The target is an Arm DNA-binding domain-containing protein from Bacteroidales.

Target sequence: MSTTVNVVCYKSKVLKNNESPLMIRVCKDWKMKYQSLGISILPKYWDFKANKPTSKCPNKEYTERLIAEKVKVYTDKVIGFKSQEKNLQQLL

Starting nanobody, numbered sequentially along the chain: DVQLQESGGGLVQAGGSLRLSCAASGSTSDLLNMGWWRQAPGKEREFVARIDFNDFAILADSVKGRFTISIDSAENTLALQMNRLKPEDTAVYYCFADDGNEYWGQGTQVTVSS

This is the structural model for those sequences.
Amino acid sequence: MSTTVNVVCYKSKVLKNNESPLMIRVCKDWKMKYQSLGISILPKYWDFKANKPTSKCPNKEYTERLIAEKVKVYTDKVIGFKSQEKNLQQLL
Amino acid sequence: DVQLQESGGGLVQAGGSLRLSCAASGSTSDLLNMGWWRQAPGKEREFVARIDFNDFAILADSVKGRFTISIDSAENTLALQMNRLKPEDTAVYYCFADDGNEYWGQGTQVTVSS
Repeated sequence: MSTTVNVVCYKSKVLKNNESPLMIRVCKDWKMKYQSLGISILPKYWDFKANKPTSKCPNKEYTERLIAEKVKVYTDKVIGFKSQEKNLQQLL
Repeated sequence: DVQLQESGGGLVQAGGSLRLSCAASGSTSDLLNMGWWRQAPGKEREFVARIDFNDFAILADSVKGRFTISIDSAENTLALQMNRLKPEDTAVYYCFADDGNEYWGQGTQVTVSS
């Protein structure tokens, strides 16, 4: 299966605090789906190649922990579906 | 509320190149990705390429290595660079955009002669 899951900073959208939203991007074949993590970051503190906060990000460790928790909740649901004979395609 | 305008279609000989463009206007602030589908005479519309605003792209197997998709997020302008064109690439190429709903352009004709 060619399904991928990534955390991305949606830099083309700028919120009131000048931050951009962090989202989970799920890709399967030609489909792309996005789900908000409910958190945001200044784009200058996001490494768009590695898809994680840069070394200069204020509160980097807290931010990484929060991202990991939100991703884990999402991926547990996704992996739980597959473990229960459901698959990632149902999220698309 | 999103309007899409394709340009750059035309007639080209096999082995040649062509660059399609698509400009998005209207309520574009929530766009998540843009892409291209094509429809040859007598066939169903088929997926060609899709790219998000972080330059993550998906291309159909039939065009990988020959086509490149890119997007200018500042101008909401999508491009499809088509190299080593084959007669089988002849089709109407439709731009699409996605903000949770899909929006479609009117299409631009690409004709590849042998």

All structures and binding effects described here, however plausible, are computed predictions and have not been measured.

The first mutant is R50H+F56W, both in CDR2 of the starting design, which serves as the reference. Binder Arg50 hydrogen-bonds to the backbone of target Trp30 and lies against target Met32, while binder Phe56 rests on target Arg25, Cys27 and Met32. As modeled, the pair leaves binding about the same, and the reference stands. His50 and Trp56 reproduce the old contacts, which probably explains the tie. Binder Asn33 and Asn54 add hydrogen bonds to the target backbone, without evident benefit.

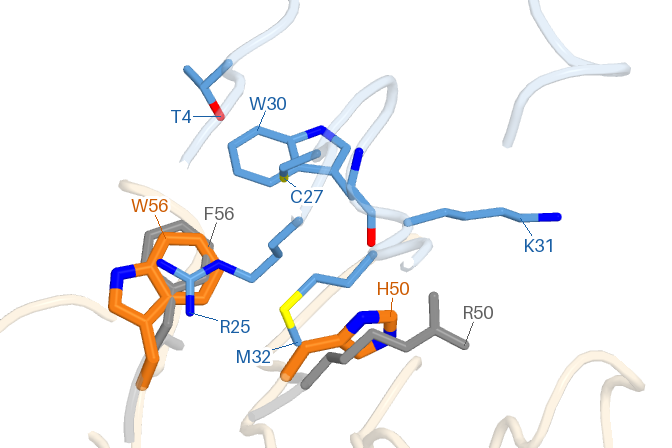
R50H+F56W near target Arg25, Cys27, Trp30 and Met32, with old side chains in gray, new ones in orange and target residues in blue. Each close-up shows one of several predicted models, with close polar atoms joined by dashes; the text goes by what most predictions agree on, which may be fewer bonds.

D98W replaces a CDR3 aspartate that only grazes target Met32. Predicted binding strength is level with the reference, and the edit is not kept. Trp98 finds no lasting contact, so its large ring seems to add nothing to the interface.

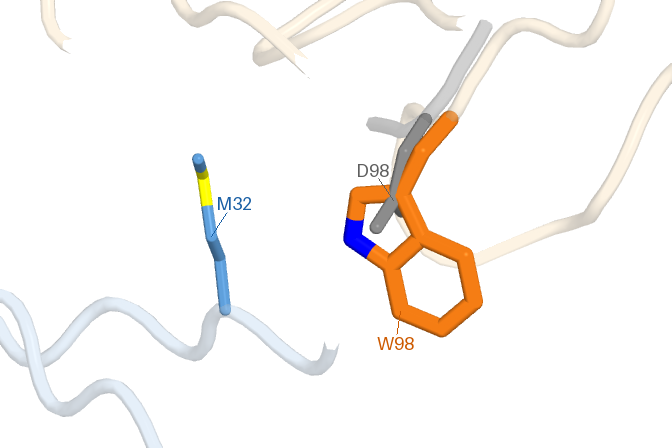
D98W beside target Met32.

F56L+I58A shrinks two CDR2 side chains that both cover target Cys27 and Met32, with Phe56 also reaching target Arg25. With these edits, binding is expected to go down. The mutant cannot be placed reliably on the target. Lost nonpolar coverage of the target's strands is a plausible cause, though the two effects cannot be separated.

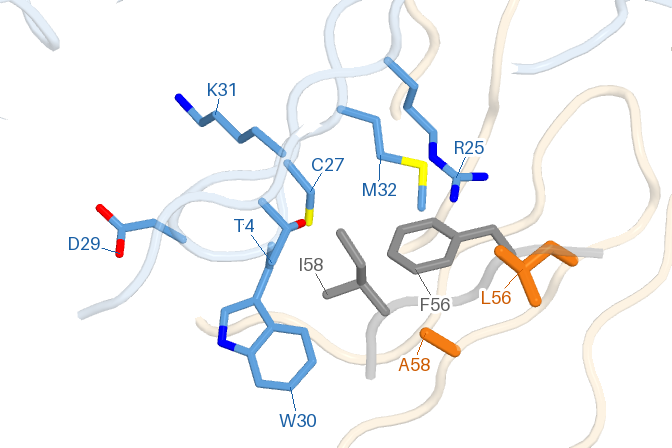
F56L+I58A with target Arg25, Cys27 and Met32.

I58T alone alters the binder isoleucine lying on target Cys27 and Met32. The mutant shows reduced predicted binding, and its position on the target is uncertain. Threonine retains the branched shape but is shorter and carries a hydroxyl, which probably suits these two sulfur-containing, largely nonpolar partners less well.

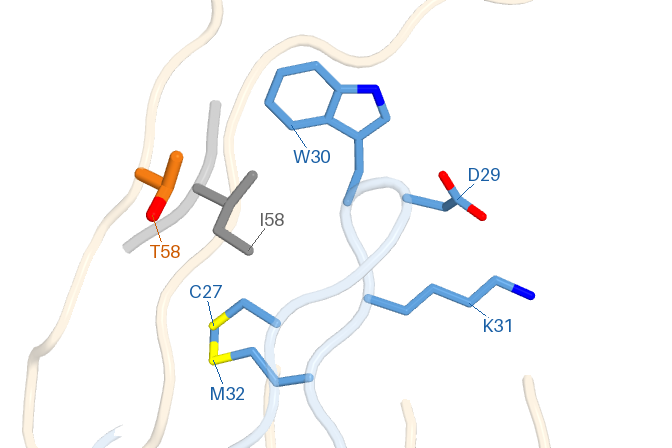
I58T with target Cys27, Trp30 and Met32.

I51F+F56W enlarges CDR2 Ile51, which has no persistent target contact, and Phe56, which covers target Arg25, Cys27 and Met32. This binder is predicted to underperform the reference by a wide margin. No dependable binding mode emerges. Because Trp56 is tolerated alongside His50, suspicion falls on Phe51, which might disturb the binder's own packing beneath CDR2, but that edit is not tested alone.

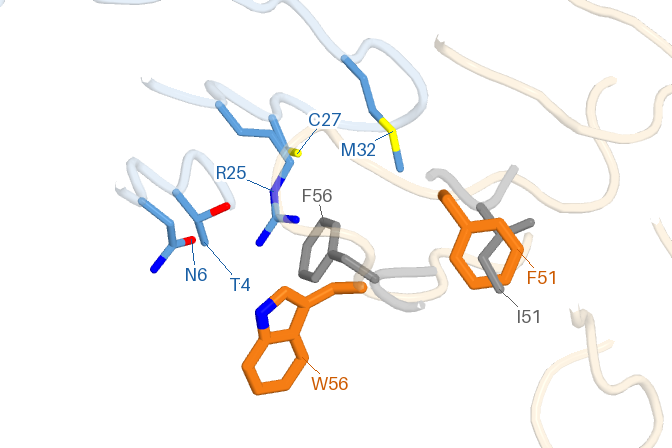
I51F+F56W, laid onto the pose of the reference, with target Arg25, Cys27 and Met32.

R50V removes the long, charged binder side chain that reaches the backbone of target Trp30 and touches target Met32. The edit appears beneficial to predicted binding, and this mutant becomes the reference. Val50 gives up the hydrogen bond but stays against Met32. Binder Asp52 now also meets Met32, and binder Asn54 gains contact with target Tyr10 and a hydrogen bond to the backbone of target Lys11. Binder Leu31 loses its backbone bond to Tyr10, and binder Trp37 parts from Trp30. A compact nonpolar group probably fits beside the methionine better than arginine, whose charge may also be unwelcome on a lysine-rich target.

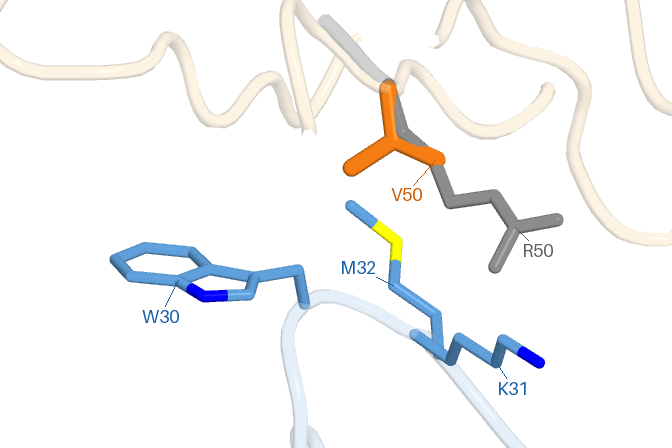
R50V with target Trp30, Lys31 and Met32.

N54R+G100N changes CDR2 Asn54, which touches target Tyr10 and bonds to the backbone of target Cys9 and Lys11, and CDR3 Gly100, which makes no steady contact. In the model, the pair impairs binding and leaves the complex poorly defined. Arginine may be too long for these close backbone bonds and would bring positive charge near Lys11, although a cost from replacing the flexible glycine cannot be excluded.

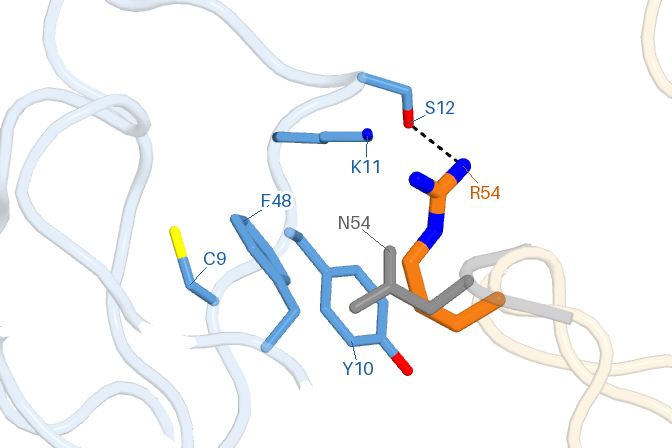
N54R with target Cys9, Tyr10, Lys11 and Ser12.

I58S shortens the binder isoleucine that, in the current reference, spans target Cys27, Trp30 and Met32. Predicted binding strength is lower than for the reference. Ser58 leaves Cys27 and merely brushes the other two. Binder Asn54 loses its bond to target Lys11, while binder Asp30 gains a salt bridge to target Lys13. Together with I58T, this suggests that position 58 needs hydrophobic bulk.

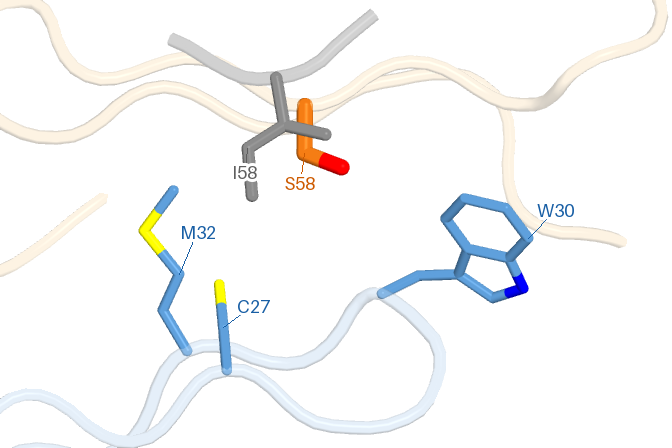
I58S with target Cys27, Trp30 and Met32.

V50Y+F53I alters two CDR2 residues: Val50, against target Met32, and Phe53, whose backbone hydrogen-bonds to target Tyr10. If both are applied, binding is expected to fall steeply. The model settles on no clear arrangement. Tyrosine could crowd Met32, or a β-branched residue at 53 could distort the loop, and the pair does not distinguish these possibilities.

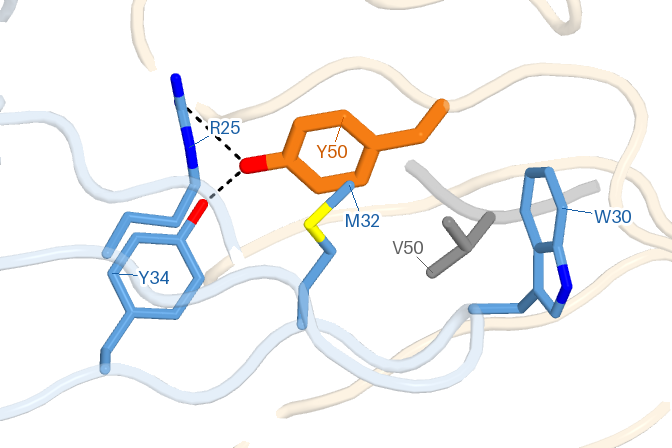
V50Y with target Arg25, Trp30, Met32 and Tyr34.

L31I+N54D combines an edit at CDR1 Leu31, now only lightly touching target Tyr10, with one at Asn54, which contacts Tyr10 and bonds to the backbone of target Cys9 and Lys11. The mutant shows greatly improved predicted binding and becomes the reference, with Val50 carried forward. Ile31 makes a backbone hydrogen bond to target Lys13. Asp54 sits against target Tyr10 and Lys11, bonds to the backbone of Lys11 and Ser12, and also bonds to the Ser12 side chain. Binder Phe53 adds a backbone bond to Ser12 and binder Asn33 reaches target Tyr34, while binder Asp52 loses its salt bridge to target Arg25. A carboxylate accepts hydrogen bonds through both oxygens, so it plausibly suits the backbone amides and serine hydroxyl of this positively charged loop. This mutant alone cannot divide the credit between the edits.

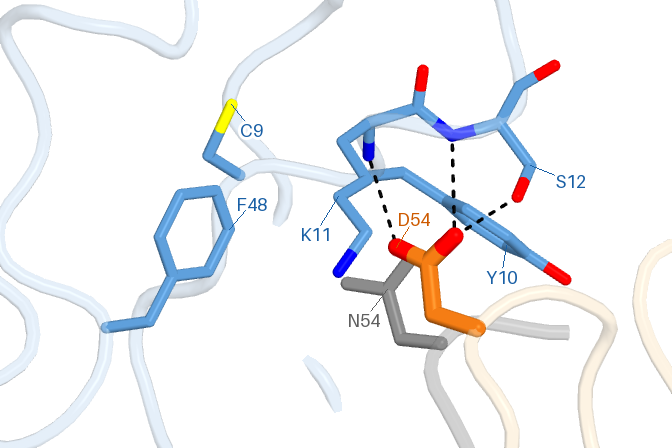
N54D with target Cys9, Tyr10, Lys11 and Ser12.

D54G removes the binder side chain engaging target Tyr10, Lys11 and Ser12. The resulting binder is predicted to fall far short of the reference. Gly54 holds no stable contact and the binder shifts. Its Leu32 loses a backbone bond to Tyr10, and its Asn33 loses a bond to the backbone of target Met32 as well as contact with target Tyr34. Salt bridges form from binder Asp30 and Asp52 to target Lys13 and Arg25, respectively, but do not compensate. Asp54 thus seems to anchor the wider interface.

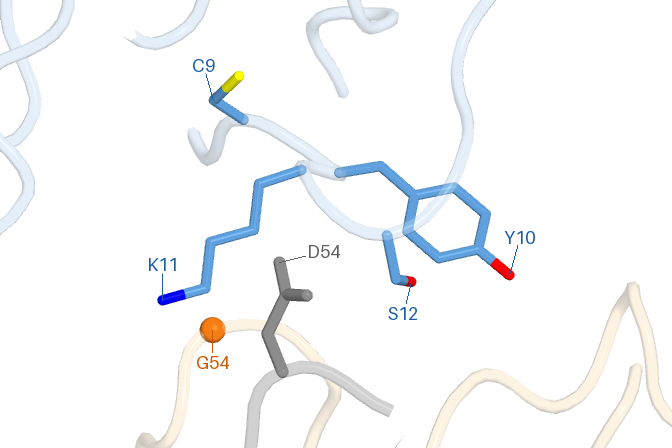
D54G with target Tyr10, Lys11 and Ser12.

I31L restores the original CDR1 residue in place of the isoleucine whose backbone bonds to target Lys13. The edit appears inconsequential for predicted binding, and Ile31 is retained. Leu31 makes the same backbone bond, although binder Asn33 loses touch with target Tyr34. Since this mutant differs from the previous reference only by N54D, the large gain can be assigned to Asp54.

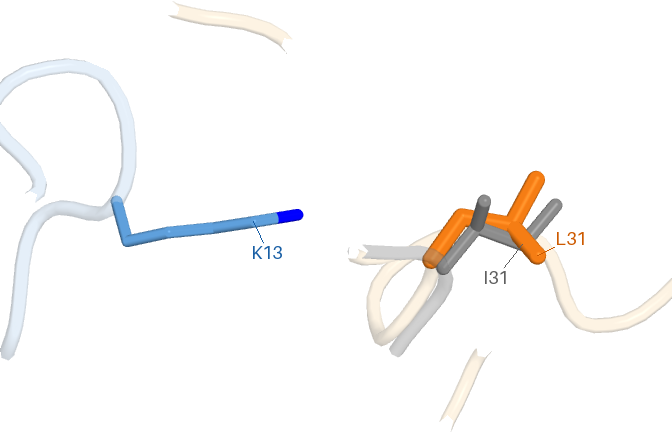
I31L with target Lys13.

D54M puts a long, nonpolar side chain in place of the binder aspartate bonded to target Lys11 and Ser12. As modeled, it severely impairs binding. Met54 lies instead against target Val8, Tyr10 and Tyr34, and binder Leu32 and Asn33 lose the same contacts as with glycine. New CDR1 links to target Tyr10 and Lys13 do not make up the difference. Hydrophobic contact is apparently no substitute for the aspartate's hydrogen bonds.

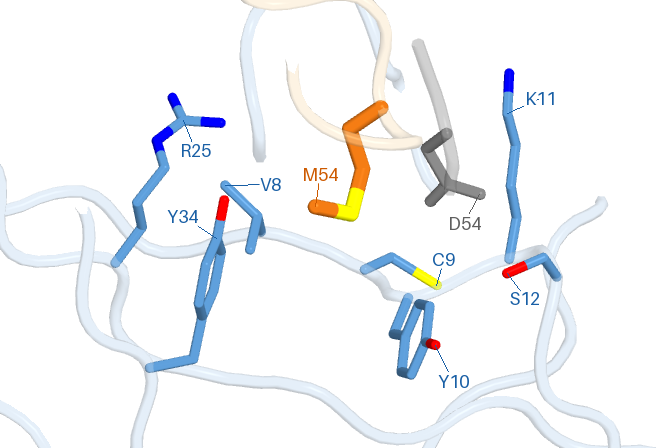
D54M with target Val8, Tyr10, Lys11, Ser12 and Tyr34.

N33L+F56A changes CDR1 Asn33, which bonds to the backbone of target Met32 and touches Met32 and Tyr34, and CDR2 Phe56, which covers target Arg25, Cys27 and Met32. Predicted binding strength is far below that of the reference. Leu33 keeps only the nonpolar contact with Met32, Ala56 scarcely reaches Arg25 and Met32, and binder Glu102 loses its salt bridge to target Lys31. The missing hydrogen bond and the missing ring could each contribute.

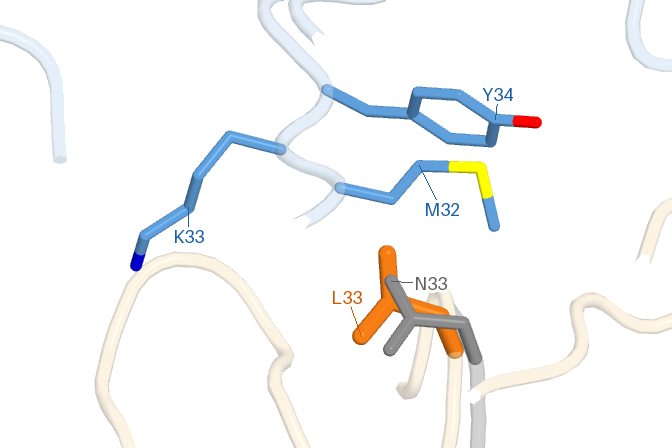
N33L with target Met32, Lys33 and Tyr34.

L32I swaps in an isomer for the CDR1 leucine that lies against target Tyr10 and Tyr34 and bonds to Tyr10 through its backbone. With this edit, binding is expected to drop sharply. Ile32 retains only Tyr34. Binder Phe53 loses its packing against Tyr10 and its backbone bond to target Ser12, and binder Asn33 leaves Tyr34. Moving the branch closer to the backbone probably spoils a close fit with the two tyrosines.

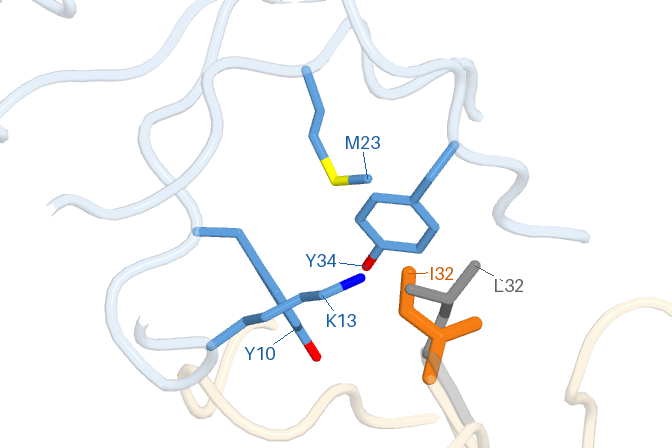
L32I with target Tyr10, Lys13 and Tyr34.

L32V places a shorter, likewise β-branched residue at the same binder position beside target Tyr10 and Tyr34. The mutant shows greatly reduced predicted binding. Val32 keeps both tyrosine contacts and the backbone bond, so the contacts do not explain the loss. Taken with L32I, it may reflect a need for leucine's particular shape.

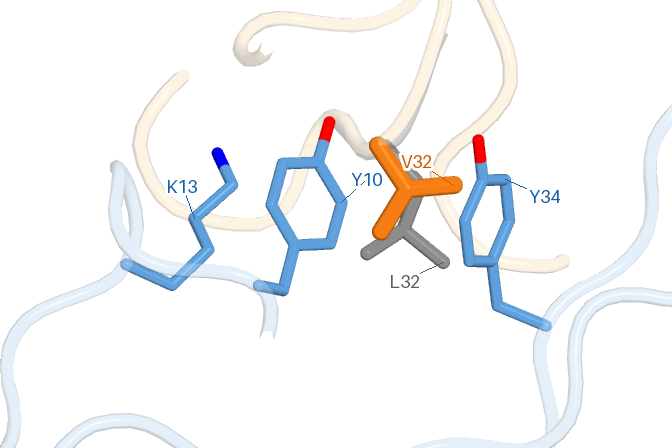
L32V with target Tyr10, Lys13 and Tyr34.

L32A+D52H edits that leucine together with CDR2 Asp52, which touches target Tyr10, Met32 and Tyr34 and hydrogen-bonds to Tyr34. This binder is predicted to underperform the reference badly, and its placement is unresolved. Alanine probably leaves a gap beside the tyrosines, consistent with the other edits at 32, but the share due to His52 is unknown.

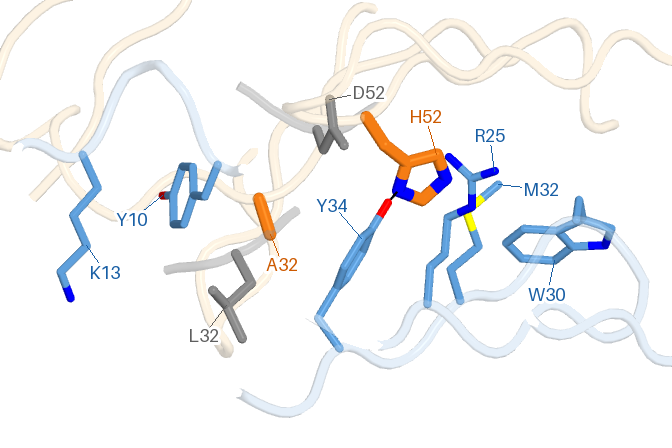
L32A+D52H with target Tyr10, Met32 and Tyr34.

I31M offers an unbranched side chain at the CDR1 position whose backbone bonds to target Lys13. It appears inconsequential for predicted binding, and the reference stands. Met31 preserves that bond, while binder Asn33 again loses contact with target Tyr34. An interaction made through the backbone would explain why isoleucine, leucine and methionine serve about equally.

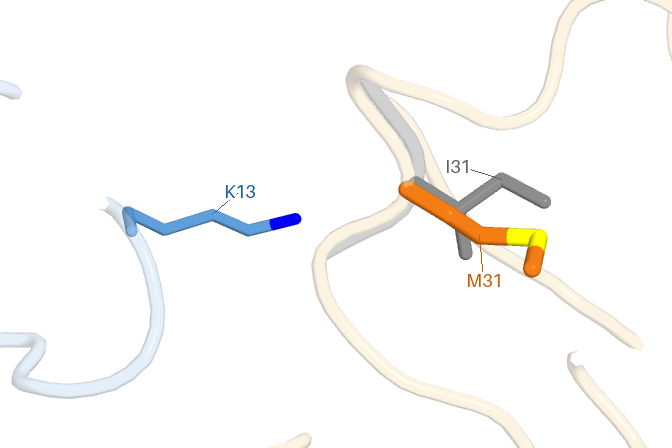
I31M with target Lys13.

The best design overall is L31I+R50V+N54D, which is predicted to bind far better than the starting nanobody and has a confidently modeled interface.

Final sequence: DVQLQESGGGLVQAGGSLRLSCAASGSTSDILNMGWWRQAPGKEREFVAVIDFDDFAILADSVKGRFTISIDSAENTLALQMNRLKPEDTAVYYCFADDGNEYWGQGTQVTVSS

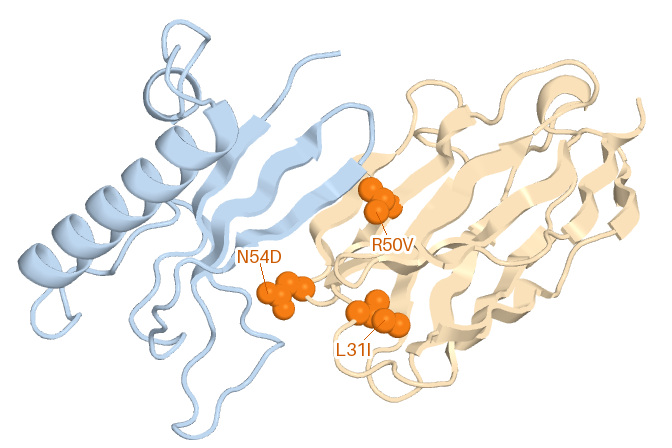
The final complex, with the target in pale blue, the binder in pale orange and the side chains that differ from the start as orange spheres.

The predictions favor a binder that combines precise hydrogen bonding to the target's Tyr10–Lys13 loop with nonpolar coverage of the adjacent strands. At the loop, they favor aspartate at binder position 54, a short acceptor for target Lys11 and Ser12, and leucine at 32 against target Tyr10 and Tyr34. Around target Cys27, Trp30 and Met32, they favor a compact hydrophobic valine at 50, isoleucine at 58 and probably an aromatic ring at 56, although 56 is never edited alone. Binder Asn33, Asp52 and Phe53 supply further hydrogen bonds, framework Phe47 meets target Trp30, and CDR3 Asp98 and Glu102 form salt bridges to target Lys33, with Glu102 also reaching Lys31. The individual worth of these supporting contacts is not established. Position 31 accepts each hydrophobic residue tried. The predictions argue against glycine or methionine at 54, β-branched residues at 32 and small polar residues at 58, and salt bridges gained elsewhere do not offset the loss of the central contacts.